Researcher: The target is NusB, a bacterial transcription antitermination protein, with this sequence: MRWSSREPAVTATRRRSGRRHRGRELALRVLFELEGSAKDPEKTLLYQADDMGAAADVLAFARSLVWGTLRQLDTIEASISAASVHWRLEEIGKVERAVLRLGGYELLFEPSVPAAVVIDESVELAKAYAGGEAAGYVNGVLGHIAEQQRVGRAAQ

The starting design is a nanobody, numbered sequentially along its chain: QVQLVESGGGLVQAGDSLRLACAASGITFSIYAMGWFRQAPGKEREYIARINRDGTTTYYADSVKGRYTISRDNAKNTAYLQMNSLKPEDTANYYCAAALFVADSDRAEDYSYWGQGTQVTVSS

The two are predicted to dock like this:
């Protein structure tokens, strides 16, 4: 039997530029673990960083993403809920929620990062951890948030 | 060493008001949503109220809506429950609780940290 079916090609890390992608992956793992647990965010960051062998700059980037997301969570979740008029949040998985929170944070609060980059990174993470249906859903929600940001800024 | 410590409970008469406080330590208070629960003897723990992280949105159980007000002061790491028009059926041990993710949560299992409770007794 030929192997070829054991590992999806789209999950190969050679498609990512490295440290920023690993930082987002680390942030995703932390946000995923924190939902429904009594774990401290900083201790979880340190544990997950050690588990994946993250360099100091990868950890620093992930730390900023995790804490930024948690500090802005009310605003982020309001935007996700508004954008999900055609997709039900309660019907999606825990991975999708974590990806949307992280991507929503960057779209809303990191204007120096192009929206296309945030969406592409988020879709890749959703595909890698939850598959193509999750990736499509994430793309739709974040795309809507990004468009609303663009329209809102243009109207000012 | 996370601690949530309730205070302000006591014995009061029906119709009285009481203000509970929940002092938090060992967490970054401002990133947690805060909730209040109560438990009467022999009953299940009952959801009462919750407040979002910056204090702008509040939610109440129907049994206390209009009589109770939840608030928070992030500079003092403290949440509050103002209880007005108290009734004997409000007699219970009152608990505060903290959670990172509470988007649709009136369930006790979604809260990560809990206080030890403060007793409120309302006599007729």
């Amino acid at each position: 039997m030929r192997w070829s079916s054991r590992e999806p090609a789209v999950t190969a890390t050679r498609r990512r530029s490295g440290r920023r992608h690993r930082g987002r992956e680390l942030a995703l793992r932390v946000l995923f673990e924190l939902e429904g647990s009594a774990k401290d965010p900083e201790k979880t960051l340190l544990y997950q960083a050690d588990d994946m062998g993250a360099a100091a700059d990868v950890l620093a980037f992930a730390r900023s993403l995790v804490w930024g997301t948690l500090r802005q969570l009310d605003t982020i979740e309001a935007s996700i809920s508004a954008a999900s008029v055609h997709w039900r949040l309660e019907e999606i998985g825990k991975v999708e929620r974590a990806v949307l929170r992280l991507g929503g944070y960057e779209l809303l609060f990191e204007p120096s990062v192009p929206a296309a980059v945030v969406i592409d990174e988020s879709v890749e993470l959703a595909k890698a951890y939850a598959g193509g249906e999750a990736a499509g859903y994430v793309n739709g929600v974040l795309g809507h948030i990004a468009e609303q940001q663009r329209v809102g800024r243009a109207a000012q | 060493q996370v601690q949530l410590v309730e205070s302000g409970g006591g014995l009061v008469q029906a119709g009285d008001s009481l203000r509970l406080a929940c002092a938090a330590s060992g967490i970054t208070f401002s990133i947690y949503a805060m909730g209040w629960f109560r438990q009467a003897p022999g009953k299940e723990r009952e959801y009462i109220a919750r407040i979002n992280r910056d204090g702008t949105t509040t939610y109440y159980a129907d049994s206390v809506k209009g009589r109770y007000t939840i608030s928070r002061d992030n500079a003092k790491n403290t949440a509050y429950l103002q209880m007005n028009s108290l009734k004997p059926e409000d007699t219970a041990n009152y608990y505060c609780a903290a959670a990172l993710f509470v988007a649709d949560s009136d369930r006790a299992e979604d809260y990560s940290y809990w206080g030890q409770g403060t007793q409120v007794t309302v006599s007729s």

Where does it sit?

Modeller: On a mostly helical surface. The target offers nonpolar side chains such as Leu34, Trp67, Leu70, Leu73 and Leu89, charged ones such as Asp74, Glu90, Arg97 and Arg101, and a loop from Glu35 to Asp40. All structures and outcomes here come from computational prediction, with no binding measured. Each variant is compared with the template, the best design so far.

Researcher: In CDR1, the binder's Ile31 rests against the target's Trp67, Leu70 and Arg71. What does I31W do?

Modeller: The variant is predicted to bind far more weakly. It has no reliable pose from which to read contacts, but the large indole ring may not fit where a compact, branched side chain does.

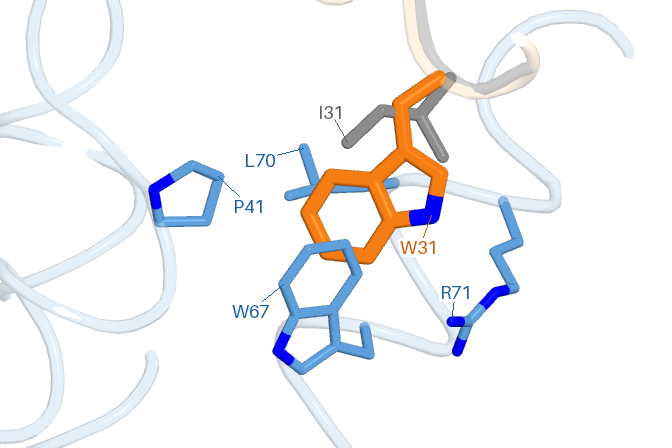
I31W overlaid on the template's pose near target Trp67, Leu70 and Arg71, with the old side chain gray, the new one orange and target residues blue. Only one of the repeated predictions is pictured each time, with dashes for its possible hydrogen bonds; a bond that most other predictions lack is treated as absent in the text.

Researcher: And I31Y, replacing that same isoleucine?

Modeller: It ranks far worse, again without a dependable pose. Both aromatic replacements fare alike, which suggests limited room for a ring here. Ile31 stays.

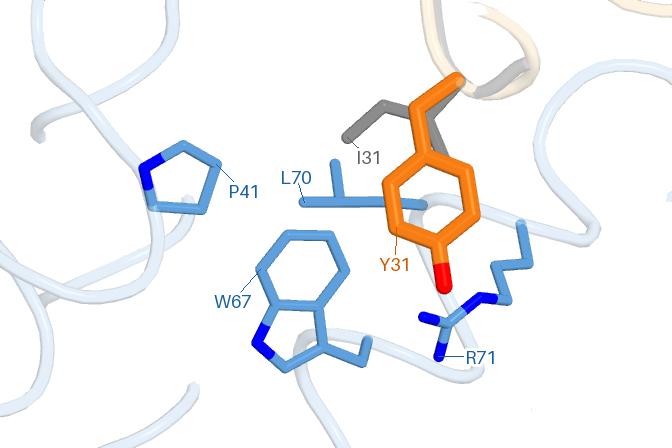
I31Y overlaid on the template's pose near target Trp67, Leu70 and Arg71.

Researcher: The binder's Phe101, in CDR3, lies against the target's Leu34, Glu35, Leu70, Leu73 and Arg101. How does F101D fare?

Modeller: Predicted binding is far weaker, and the nanobody's placement becomes uncertain. Aspartate probably leaves the leucines uncovered while putting a negative charge near the target's Glu35.

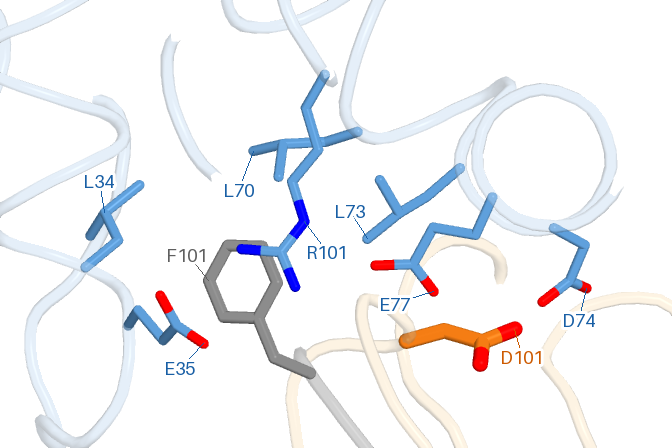
F101D overlaid on the template's pose near target Leu34, Glu35, Leu70, Leu73 and Arg101.

Researcher: In CDR2, the binder's Arg53 packs against the target's Leu73 and Asp74, making a salt bridge and a backbone hydrogen bond with Asp74. What about R53F?

Modeller: The variant is far inferior by the score and has no trustworthy pose. Phenylalanine can pack but cannot form a salt bridge, a likely part of the loss.

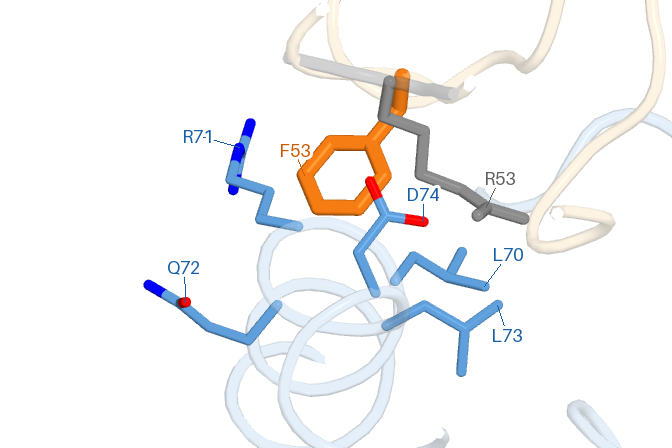
R53F overlaid on the template's pose near target Leu70, Leu73 and Asp74.

Researcher: R53K puts lysine in place of the arginine that pairs with target Asp74. What happens?

Modeller: It ranks far worse, with no settled binding position. Positive charge alone appears insufficient. Arginine's reach and its flat guanidinium group, which donates hydrogen bonds in several directions, may both matter.

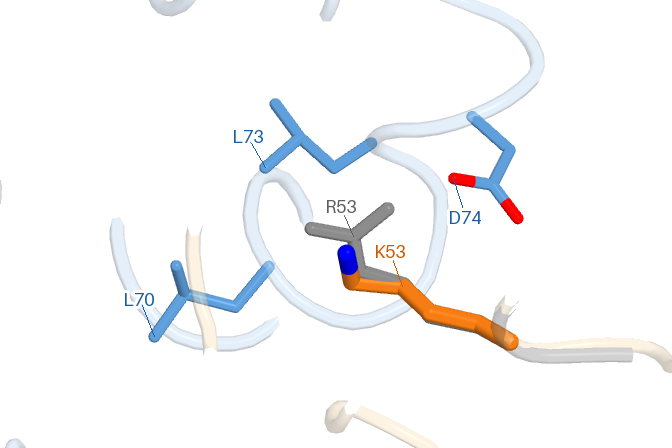
R53K near target Leu70, Leu73 and Asp74.

Researcher: And R53L, at the same contact with target Leu73 and Asp74?

Modeller: This variant is predicted to bind far more weakly, and its pose is unreliable too. With aromatic, cationic and aliphatic replacements all losing, the position seems to need arginine's particular combination of shape and charge.

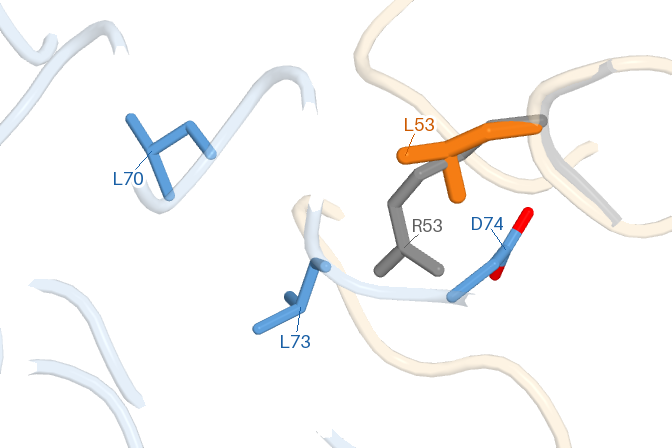
R53L overlaid on the template's pose near target Leu70, Leu73 and Asp74.

Researcher: What if R53K comes with F101M, changing both the salt bridge to target Asp74 and the ring against the target's leucines?

Modeller: Predicted binding is far weaker, and no convincing pose emerges. R53K does that alone, so the pair cannot tell us whether methionine can stand in for the binder's Phe101.

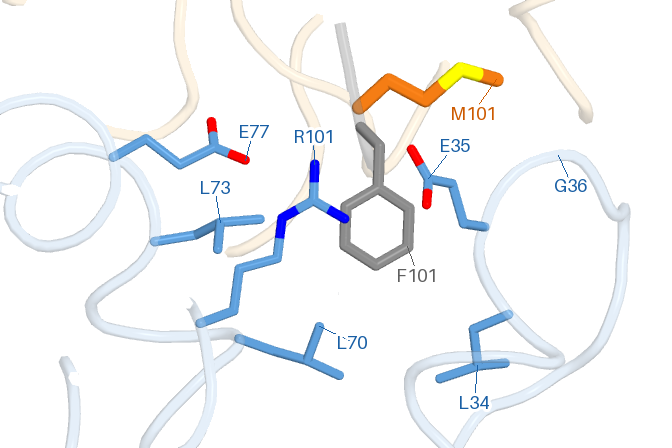
F101M overlaid on the template's pose near target Leu34, Glu35, Leu70 and Leu73.

Researcher: The binder's Tyr32, in CDR1, only grazes the target's Pro41. What does Y32D do?

Modeller: It ranks far worse and lacks a reliable pose. So light a contact does not explain that. The ring may support the binder's own loops, or a new charge may be unwelcome near the target's nonpolar patch.

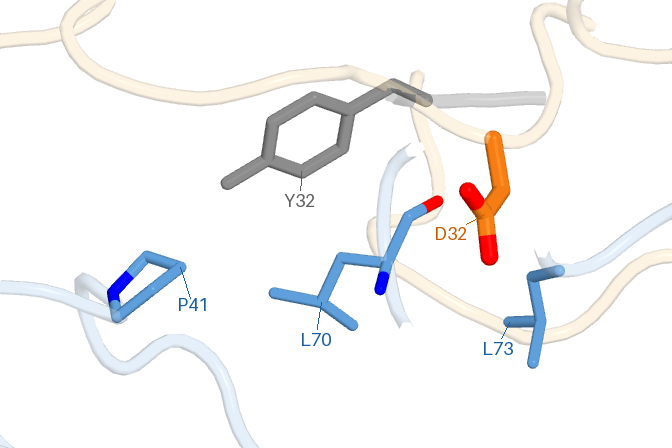
Y32D overlaid on the template's pose near target Pro41, Leu70 and Leu73.

Researcher: The binder's Thr28, in CDR1, leans on target Trp67. Its Ser112, in CDR3, hydrogen-bonds to the backbone of target Ser37 and touches Ala38. How do T28M and S112Q fare together?

Modeller: The pair is far inferior by the score, with the pose left in doubt. Both replacements lengthen small side chains and might crowd the interface, but their effects cannot be separated. The starting design remains the template.

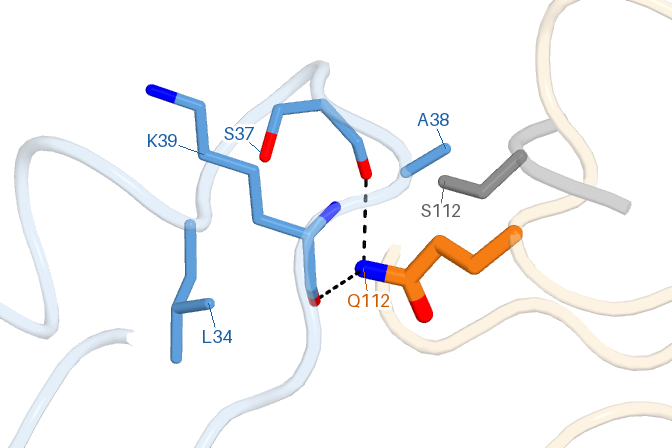
S112Q near target Leu34, Ser37, Ala38 and Lys39.

Researcher: In CDR2, the binder's Asn52 touches target Asp74 and hydrogen-bonds to it. What about N52L?

Modeller: The variant is predicted to bind far more tightly and becomes the template. Leu52 still packs against that aspartate, but the hydrogen bond is gone. The contacts alone do not explain the gain. Perhaps leucine, similar in size but nonpolar, steadies the loop or shields the neighbouring salt bridge from water.

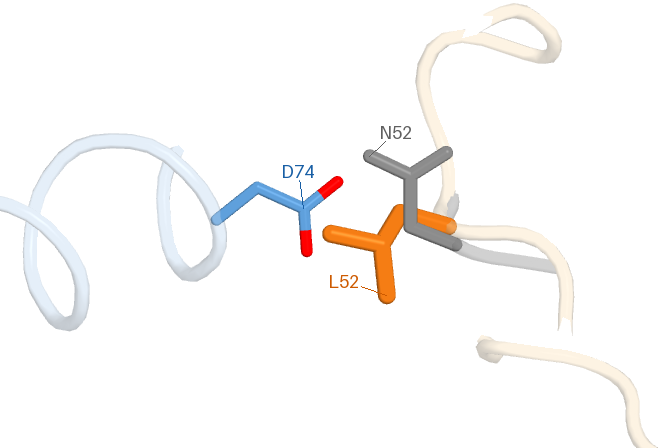
N52L beside target Asp74.

Researcher: In CDR3, the binder's Asp104 sits near the target's Glu90, a like charge, while Ser112 bonds to the backbone of target Ser37 and touches Ala38. What do D104S and S112R do together?

Modeller: The variant ranks worse, so neither replacement is kept. The binder's Ser104 now hydrogen-bonds to target Glu90. Its Arg112 bonds to the backbone of target Gly36 instead of Ser37, and lies along Gly36, Ser37 and Ala38. These attractive-looking contacts do not explain the decline. Immobilizing a long arginine may carry a cost, or the aspartate may help shape CDR3.

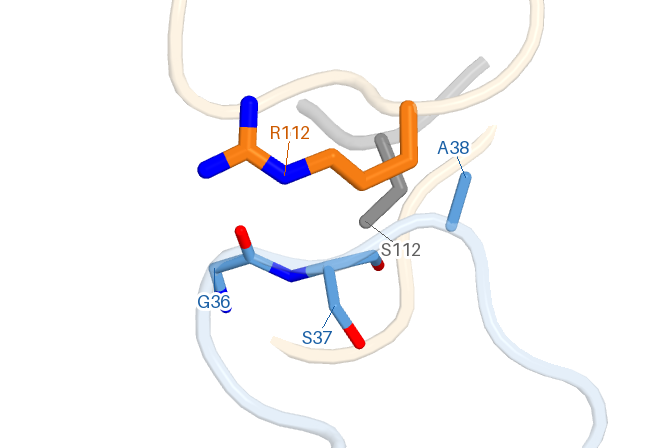
S112R near target Gly36, Ser37 and Ala38.

Researcher: The binder's Leu52 rests on target Asp74, and its Leu100, in CDR3, on target Leu34 and Leu70. What happens with L52Y and L100Y?

Modeller: Predicted binding is far weaker, with no dependable pose. Tyrosine's bulk or its hydroxyl could disturb close packing at either position, and the pair does not reveal which. Both leucines stay.

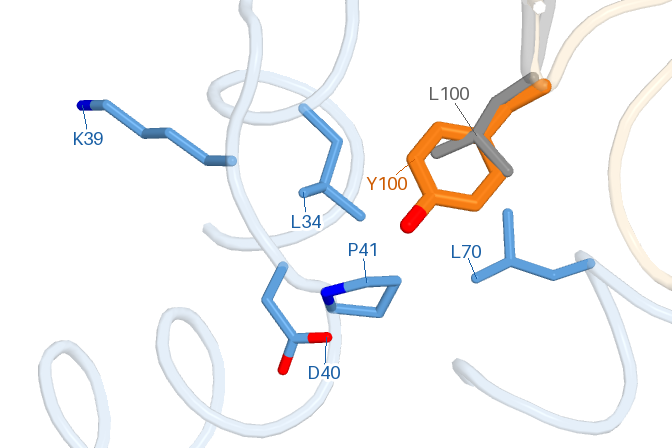
L100Y overlaid on the template's pose near target Leu34, Pro41 and Leu70.

Researcher: The binder's Tyr32 now brushes target Lys39 and Pro41, and Arg53 keeps its contacts with target Leu73 and Asp74. How about Y32I with R53Y?

Modeller: The variant is far inferior by the score and cannot be placed with confidence. Losing the arginine could be enough, given its other replacements, so the effect of isoleucine remains unknown.

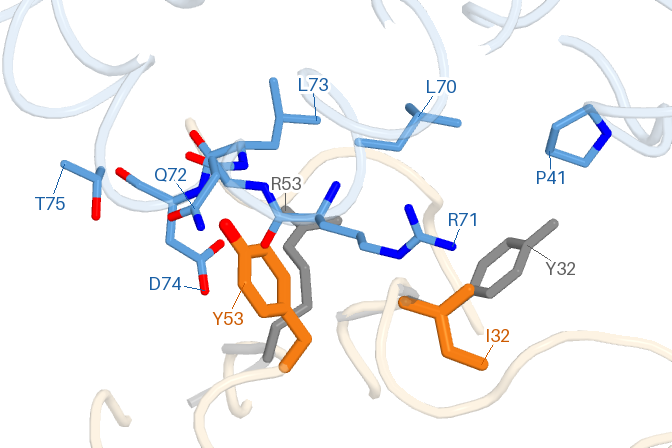
R53Y and Y32I overlaid on the template's pose near target Pro41, Leu70, Leu73 and Asp74.

Researcher: The binder's Tyr111, in CDR3, has no lasting contact with the target. What does Y111W do?

Modeller: It ranks better and becomes the template. Trp111 makes no lasting target contact either, so the interface offers no explanation. The larger ring might pack within the nanobody and help hold CDR3 in shape.

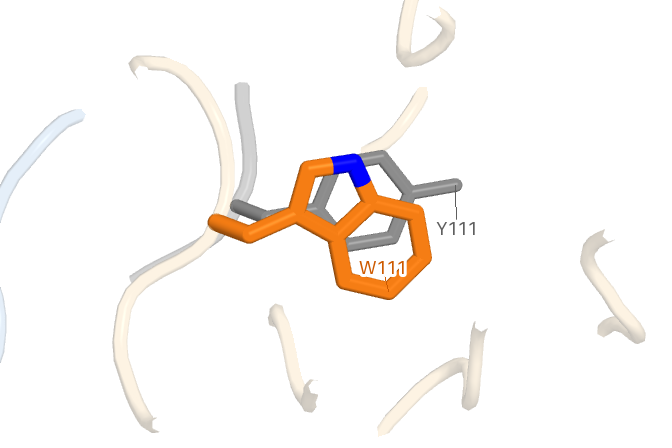
Y111W, with no target residue close enough to be drawn.

Researcher: What about I31L with S112R? The binder's Ile31 meets target Trp67, Leu70 and Arg71, and its Ser112 meets target Ser37 and Ala38.

Modeller: The variant is predicted to bind far more weakly, and its pose is uncertain. The earlier variant carrying S112R kept a pose, which casts suspicion on I31L: isoleucine's branching may matter as well as its size. The accompanying replacements differ, though, so this does not isolate the cause.

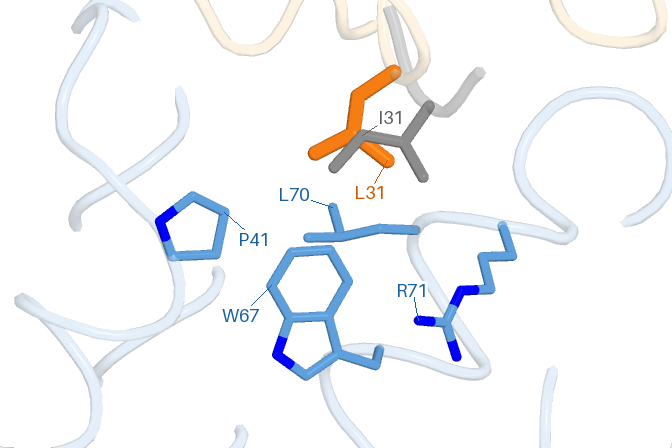
I31L near target Trp67, Leu70 and Arg71.

Researcher: In CDR3, the binder's Ala103 just reaches target Leu89 and Glu90, while Ser105 makes no consistent target contact. How do A103L and S105G fare?

Modeller: Predicted binding is stronger, and both are carried forward. The binder's Leu103 packs against target Leu89, Glu90 and Arg97, while Gly105 still has no consistent contact. Leucine plausibly covers nonpolar surface that alanine leaves open, including the carbon stems of the charged residues. Glycine may let the loop adjust, so neither replacement can take sole credit.

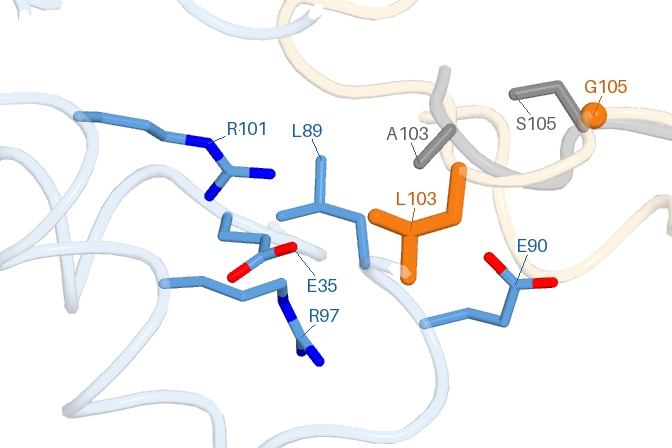
A103L and S105G with target Leu89, Glu90 and Arg97.

Researcher: Which design is best overall?

Modeller: The one combining N52L, Y111W, A103L and S105G. It ranks far better than the starting design, and its interface is predicted with confidence. Its sequence is: QVQLVESGGGLVQAGDSLRLACAASGITFSIYAMGWFRQAPGKEREYIARILRDGTTTYYADSVKGRYTISRDNAKNTAYLQMNSLKPEDTANYYCAAALFVLDGDRAEDWSYWGQGTQVTVSS

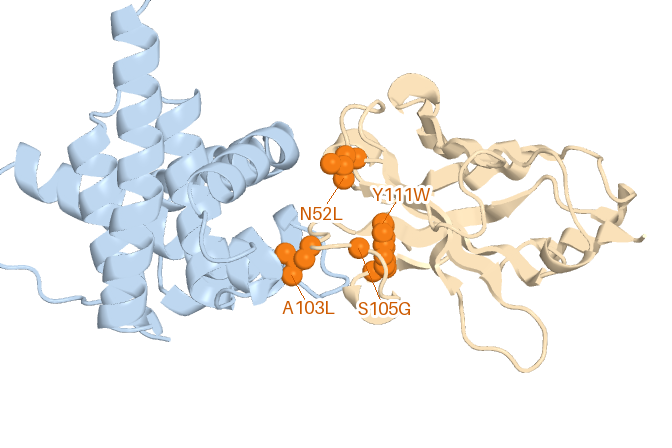
The final complex, with the target pale blue, the binder pale orange and side chains that differ from the start as orange spheres.

Researcher: What does this target want from a binder?

Modeller: The predictions favor nonpolar packing beside a specific charge pair. The binder's Ile31 supplies a compact, branched side chain against target Trp67, Leu70 and Arg71. Its Phe101 covers target Leu34, Leu70 and Leu73, with Leu100 also on Leu34. Its Arg53 forms the salt bridge to target Asp74, and leucine is favored over asparagine next door at position 52.

Around that core, the best design keeps Thr28 on target Trp67, and Ser112 and Tyr113 hydrogen-bonded to the backbone of target Ser37 and Ala38. The binder's Leu103, paired with Gly105, extends the packing toward target Leu89, and Trp111 appears to help indirectly.

In the binder, the predictions argue against aromatic rings at 31, aspartate at 32 or 101, and replacing Arg53, even with lysine. Larger side chains at 28, 52, 100 and 112 call for caution, though those losses come only from paired replacements. Nor do the predictions always reward tidier polar chemistry: the largest step forward gives up a hydrogen bond, and the best design still has the binder's Asp54 and Asp104 near the target's like-charged Asp74 and Glu90.